# Reading a minibinder's interface with cytochrome c'

A histidine from the heme-binding motif marks one end of this site on our target, cytochrome c' from Rhodopseudomonas palustris. Beyond it lies a helical surface of leucines, small residues and lysines.

Target sequence: QTDVIAQRKAILKQMGEATKPIAAMLKGEAKFDQAVVQKSLAAIADDSKKLPALFPADSKTGGDTAALPKIWEDKAKFDDLFAKLAAAATAAQGTIKDEASLKANIGGVLGNCKSCHDDFRAKKS

Starting minibinder: GPALDEALERASLMVFFGLAMGGNIDEFAQFFLNALKDGKVEPDEETKRRLSEHFDSMLAKGSEEDREYIEEAKRRFMAFIEEAMQ

Structure prediction before any mutation:
Amino acid sequence: QTDVIAQRKAILKQMGEATKPIAAMLKGEAKFDQAVVQKSLAAIADDSKKLPALFPADSKTGGDTAALPKIWEDKAKFDDLFAKLAAAATAAQGTIKDEASLKANIGGVLGNCKSCHDDFRAKKS
Amino acid sequence: GPALDEALERASLMVFFGLAMGGNIDEFAQFFLNALKDGKVEPDEETKRRLSEHFDSMLAKGSEEDREYIEEAKRRFMAFIEEAMQ
Repeated sequence: QTDVIAQRKAILKQMGEATKPIAAMLKGEAKFDQAVVQKSLAAIADDSKKLPALFPADSKTGGDTAALPKIWEDKAKFDDLFAKLAAAATAAQGTIKDEASLKANIGGVLGNCKSCHDDFRAKKS
Repeated sequence: GPALDEALERASLMVFFGLAMGGNIDEFAQFFLNALKDGKVEPDEETKRRLSEHFDSMLAKGSEEDREYIEEAKRRFMAFIEEAMQ
């Protein structure tokens, strides 16, 4: 088990955690908080920039069973999706200023997350 | 009304969040009911009709892969609404 597999697992976990405050605001469970949204979007953008380098060809096995071999078969597409996610998160920092703009604009970020999961994450069913 | 419109918008976003990130559908359905209560909307047949239309729209726009999740979400949301109407 290589250090790079541990690194990508940690960063993927951090990205998931960053979405939780946003989900709470979308549910109406928490009031809109711009500083929290900015922090979450910055984390998503930074982590998205780091992830492509953490999937080198010699790390296909060893730990992360959720990662499909397709990642390494179509690495350019995989890397491009994270570049788009980073760009979407960065753009959302500029457009999301209140609850209304959160609801109007967060879909662009979530859509990029979904695209990666649809193509490159193992699914139970 | 505006409160129902708001609750439906949140429901659509939460189902999309679940498609993208995962999540507990029953939790989302309960938050929808809570949003109706906060807006002083009593669920009725119009609420059920509007909710069904929203899910049918999501099904029409979604991929075949998303269909099972959206249909399950529709079933669970409708069950929660029907229980709240009793």

All structures and effects on binding here come from calculation, not experiment. Substitutions are always in the binder, and each mutant is compared with its parent, the best design so far.

## Around the target's Leu26 and Lys27

Problem: Leu13, in binder helix 1, rests on the target's Lys103. In helix 2, Phe28 grazes target Lys27 and Phe31 lies against it. What follows from phenylalanine in place of Leu13, aspartate in place of Phe28 and threonine in place of Phe31?

Solution: Predicted affinity increases greatly, and this mutant becomes the parent. On the target, Phe13 reaches Leu26 as well as Lys103, Asp28 forms a salt bridge with Lys27, and Thr31 hydrogen-bonds to Glu29. Each seems well matched to its neighbors, but their contributions cannot be separated.

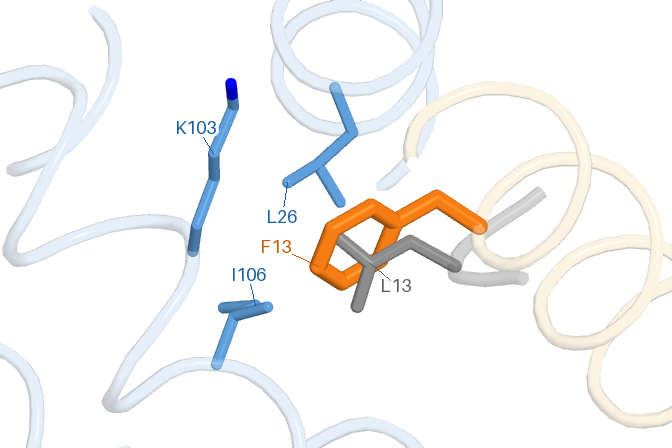
Phenylalanine (orange) in place of Leu13 (gray), with target Leu26, Lys103 and Ile106 (blue). Only one of the repeated predictions is pictured each time, with dashes for its possible hydrogen bonds; the description keeps to bonds found in a majority of the models.

Problem: Phe13 now lies against target Leu26 and Lys103. How does glutamate in place of Phe13 fare?

Solution: Computed binding goes down sharply. Glu13 hardly reaches Leu26 and makes no salt bridge with Lys103, which suggests that this spot needs nonpolar bulk more than an opposite charge.

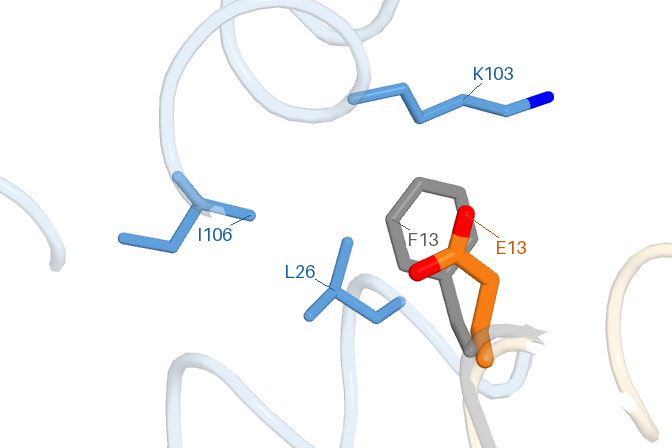
Glutamate in place of Phe13, with target Leu26, Lys103 and Ile106.

Problem: One turn from Phe13, the binder's Phe17 covers target Thr19, Ala23 and Leu110. What about tryptophan in place of Phe13 and methionine in place of Phe17?

Solution: The pair is predicted to be neutral, so the parent stays. Trp13 adds target Ile106 to the old contacts, while Met17 meets Ala23, Lys27 and Leu110. Both probably preserve enough nonpolar surface.

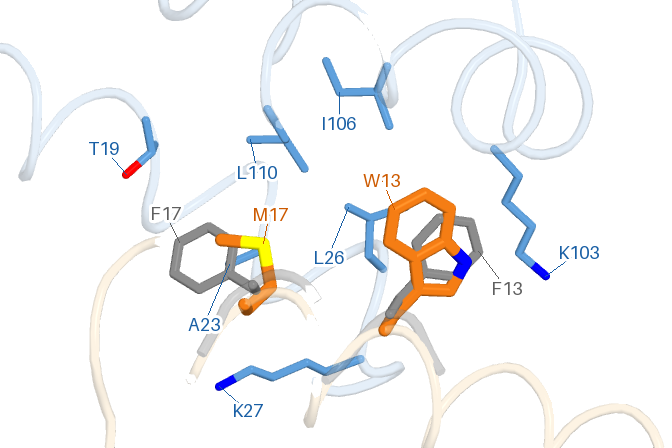
Tryptophan in place of Phe13 and methionine in place of Phe17, with target Ala23, Leu26, Ile106 and Leu110.

## Along the target helix from Lys103 to Asp118

Problem: Glu65, in binder helix 4, pairs with target Lys123 but sits near the like-charged Asp118. What does lysine in place of Glu65 do?

Solution: Predicted affinity is essentially unchanged, and the substitution is not kept. Lys65 touches Asp118 and hydrogen-bonds to its backbone, perhaps only offsetting the lost bridge to Lys123.

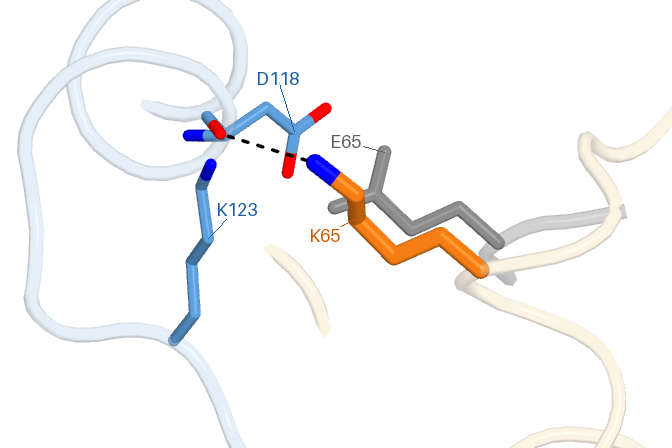
Lysine in place of Glu65, with target Asp118 and Lys123.

Problem: The binder's Phe16 and Phe17 both touch target Leu110. What happens with tryptophan in place of Phe16 and histidine in place of Phe17?

Solution: This mutant is a far poorer predicted binder. Trp16 spreads over target Leu110, Gly111 and Lys114, but His17 retains only Ala23, and the binder's Phe13 shifts off Lys103. A polar ring on a nonpolar patch may be responsible, as may the extra bulk beside it.

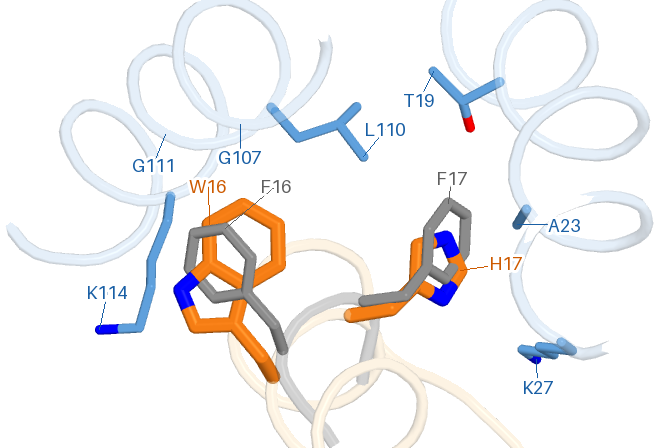
Tryptophan in place of Phe16 and histidine in place of Phe17, with target Ala23, Leu110 and Lys114.

Problem: Phe13 spans target Leu26 and Lys103, Met14 leans on Lys27, and Glu65 bridges to Lys123. What comes of methionine in place of Phe13, with glutamine in place of both Met14 and Glu65?

Solution: The mutant is predicted to bind much more weakly. Met13 holds only Leu26, Gln14 still meets Lys27, and Gln65 trades Lys123 for a hydrogen bond to target Asp118. Losing the ring is a plausible cause, though it is not isolated here.

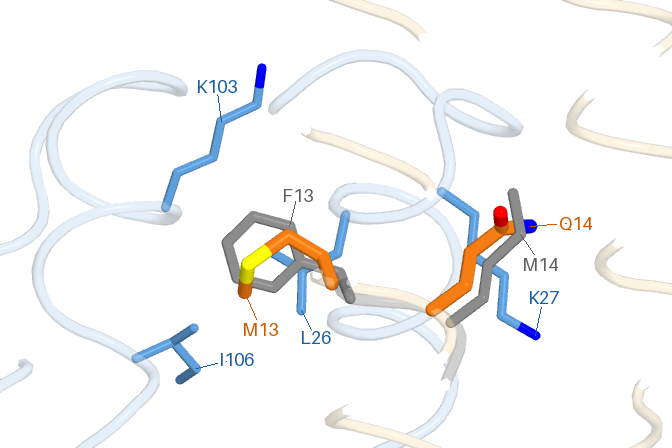
Methionine in place of Phe13 and glutamine in place of Met14, with target Leu26, Lys27 and Lys103.

## The face of binder helix 1

Problem: Together, the binder's Phe13, Phe16 and Phe17 cover target Thr19, Ala23, Leu26, Lys103 and Leu110. What if we put tyrosine in place of Phe13, glutamine in place of Phe16 and isoleucine in place of Phe17?

Solution: Computed binding holds level, and the parent remains. On the target, Tyr13 adds a hydrogen bond to the Lys103 backbone, Gln16 keeps Leu110, and Ile17 meets Ala23, Leu26 and Lys27. The binder's Ala20 and Thr31 lose their hydrogen bonds, so gains and losses may cancel.

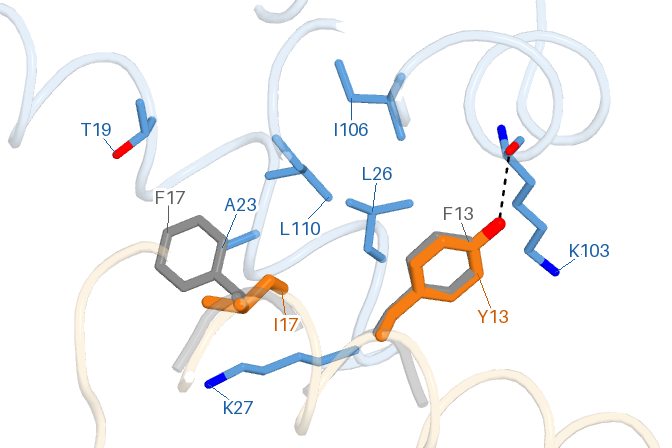
Tyrosine in place of Phe13 and isoleucine in place of Phe17, with target Ala23, Leu26, Lys27 and Lys103.

Problem: Arg10 lies along target Lys27 and Gly28, and Met14 also touches Lys27. How do glutamine in place of Arg10 and tryptophan in place of Met14 perform?

Solution: They are predicted to be strongly deleterious. The binder cannot be placed reliably on the target, so there are no contacts to explain the loss.

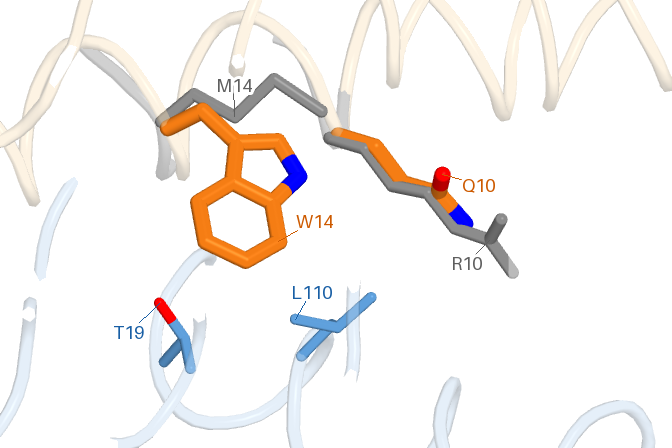
Glutamine in place of Arg10 and tryptophan in place of Met14, with the parent overlaid on the new pose near target Thr19 and Leu110.

Problem: Phe16 touches target Leu110, while the binder's Glu65 and Asp66 pair with Lys123 and Lys114, respectively. What results from glutamine in place of Phe16, aspartate in place of Glu65 and glutamate in place of Asp66?

Solution: Predicted affinity barely moves, and none is carried forward. Gln16 still reaches Leu110, and both acids bridge to Lys114. The ring at position 16 appears dispensable in this setting.

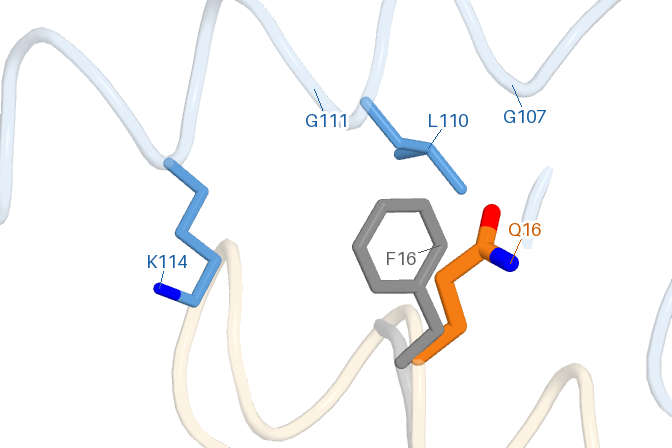
Glutamine in place of Phe16, with target Gly107, Leu110, Gly111 and Lys114.

Problem: Phe17 still sits on target Thr19, Ala23 and Leu110. What does isoleucine in place of Phe17 do alone?

Solution: The mutant is predicted to bind more tightly and becomes the parent. Ile17 settles against target Ala23, Leu26 and Lys27, while the binder's Met21 picks up Thr19. The compact, branched side chain probably fits this helix more snugly.

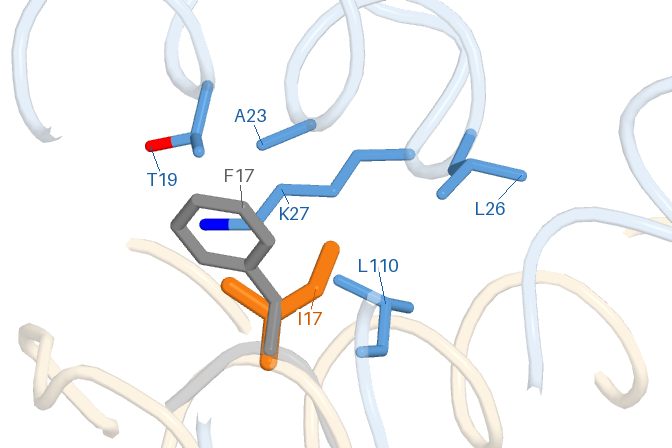
Isoleucine in place of Phe17, with target Thr19, Ala23, Leu26, Lys27 and Leu110.

## The target's Glu29 loop and neighboring helices

Problem: Thr31 hydrogen-bonds to target Glu29. What changes with histidine in place of Thr31?

Solution: Computed binding goes down. His31 also hydrogen-bonds to Glu29 and rests against it, so the local contacts do not explain the decline.

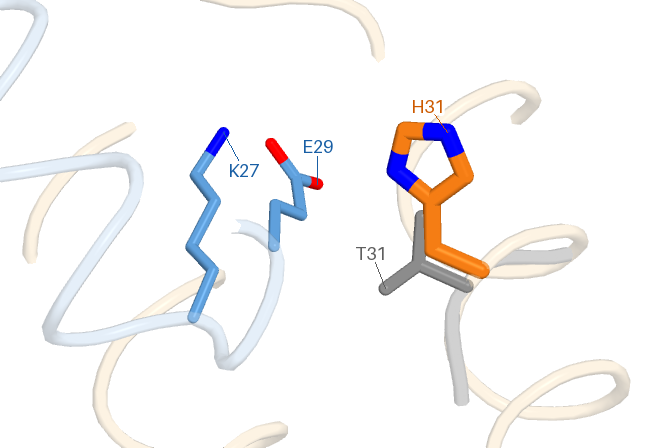
Histidine in place of Thr31, with target Lys27 and Glu29.

Problem: With Ile17 in the parent, Phe13 still contacts target Leu26 and Lys103. What is the effect of one added hydroxyl, from tyrosine in place of Phe13?

Solution: Predicted affinity decreases steeply. Tyr13 hydrogen-bonds to the Lys103 backbone and lies on target Leu26, Ile106 and Leu110, while the binder's Glu9 loses its salt bridge to Lys103. That rearrangement may be the cost. The earlier tyrosine mutant, which also had Gln16, stayed against Lys103 and was predicted to be neutral, so context seems to matter.

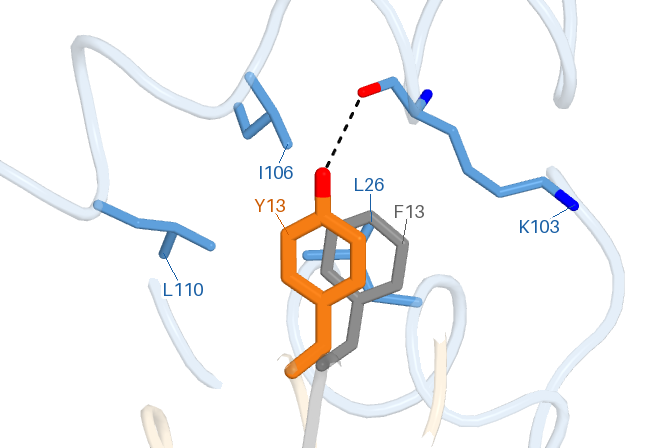
Tyrosine in place of Phe13, with target Leu26, Lys103, Ile106 and Leu110.

## Across the site to His117 and Asp118

Problem: Ile17 covers target Ala23, Leu26 and Lys27. The binder's Ala20 touches Lys114 and makes a backbone hydrogen bond to His117, and its Glu65 lies near Asp118. What about glutamate in place of Ile17, glutamine in place of Ala20 and asparagine in place of Glu65?

Solution: This is a much poorer predicted binder, with no trustworthy bound structure. Burying a charge at position 17 or crowding position 20 could be the reason, but neither is tested alone.

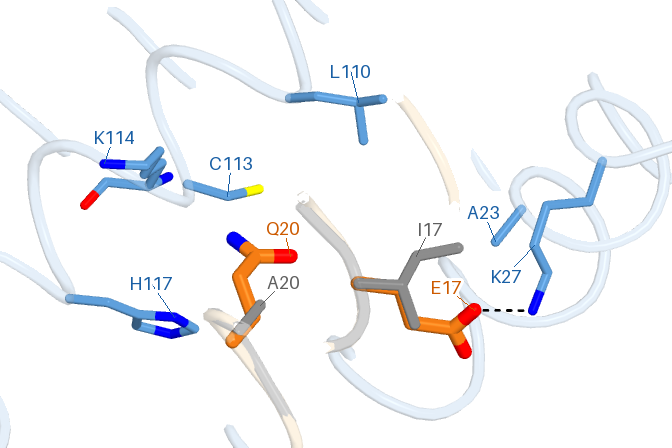
Glutamate in place of Ile17 and glutamine in place of Ala20, with the parent overlaid on the new pose near target Ala23, Lys27, Lys114 and His117.

Problem: Arg10 meets target Lys27 and Gly28, Met21 in a binder loop touches Thr19, and Thr31 bonds to Glu29. What follows from tyrosine in place of Arg10, leucine in place of Met21 and histidine in place of Thr31?

Solution: Computed binding goes down a long way. On the target, Tyr10 hydrogen-bonds to the Lys27 backbone, Leu21 adds Leu110 and Cys113, and His31 keeps Glu29, but Lys103 again loses its bridge to binder Glu9. His31, unfavorable by itself, probably accounts for part of the drop.

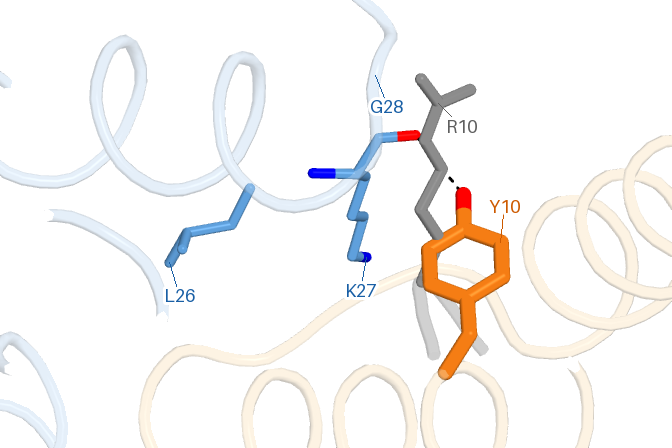
Tyrosine in place of Arg10, with target Leu26, Lys27 and Gly28.

Problem: Asp38, in binder helix 2, has no lasting contact with the target, and Glu65 remains near target Asp118. What do arginine in place of Asp38 and lysine in place of Glu65 do?

Solution: The pair is predicted to be slightly beneficial and is kept. Arg38 just brushes target Gly28, while Lys65 forms a salt bridge with Asp118 but approaches the like-charged Lys114. Better charge matching may help, although Lys65 alone made no difference in an earlier parent.

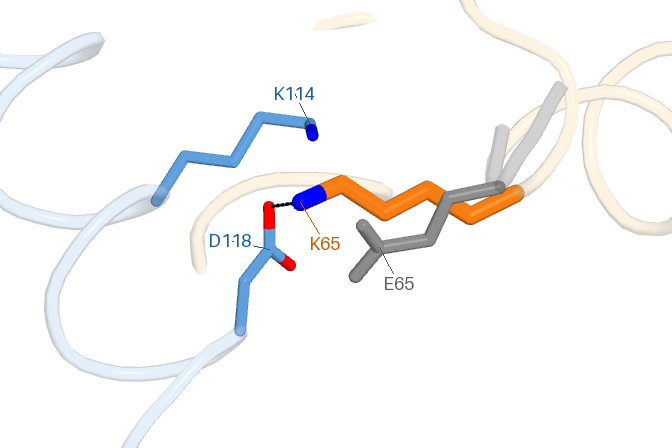
Lysine in place of Glu65, with target Lys114 and Asp118.

## The whole interface

This last mutant is the best overall and a far better predicted binder than the start, with a confidently modelled interface. It carries Phe13, Ile17, Asp28, Thr31, Arg38 and Lys65.

Final sequence: GPALDEALERASFMVFIGLAMGGNIDEDAQTFLNALKRGKVEPDEETKRRLSEHFDSMLAKGSEKDREYIEEAKRRFMAFIEEAMQ

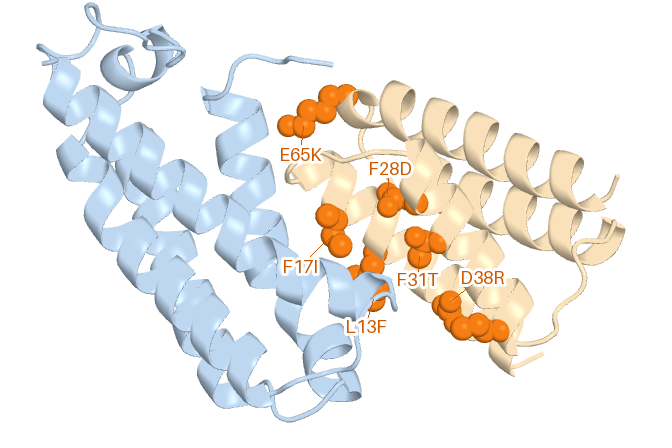
The final complex, with the target pale blue, the binder pale orange and side chains that differ from the start as orange spheres.

The predictions favor a nonpolar center on binder helix 1: phenylalanine at 13 against target Leu26 and Lys103, and isoleucine at 17 against Ala23, Leu26 and Lys27. Position 16 can accept glutamine. Around this center, the favored design answers the target's charges with Glu9 to Lys103, Asp28 to Lys27, Thr31 to Glu29 and Asp66 to Lys114, while the charge at position 65 seems to matter little.

They disfavor glutamate at 13, tyrosine there alongside Phe16 and Ile17, and histidine at 31. On the less direct evidence of combined substitutions, they also favor keeping Arg10, Met14 and the small Ala20, and avoiding polar or charged side chains at 17.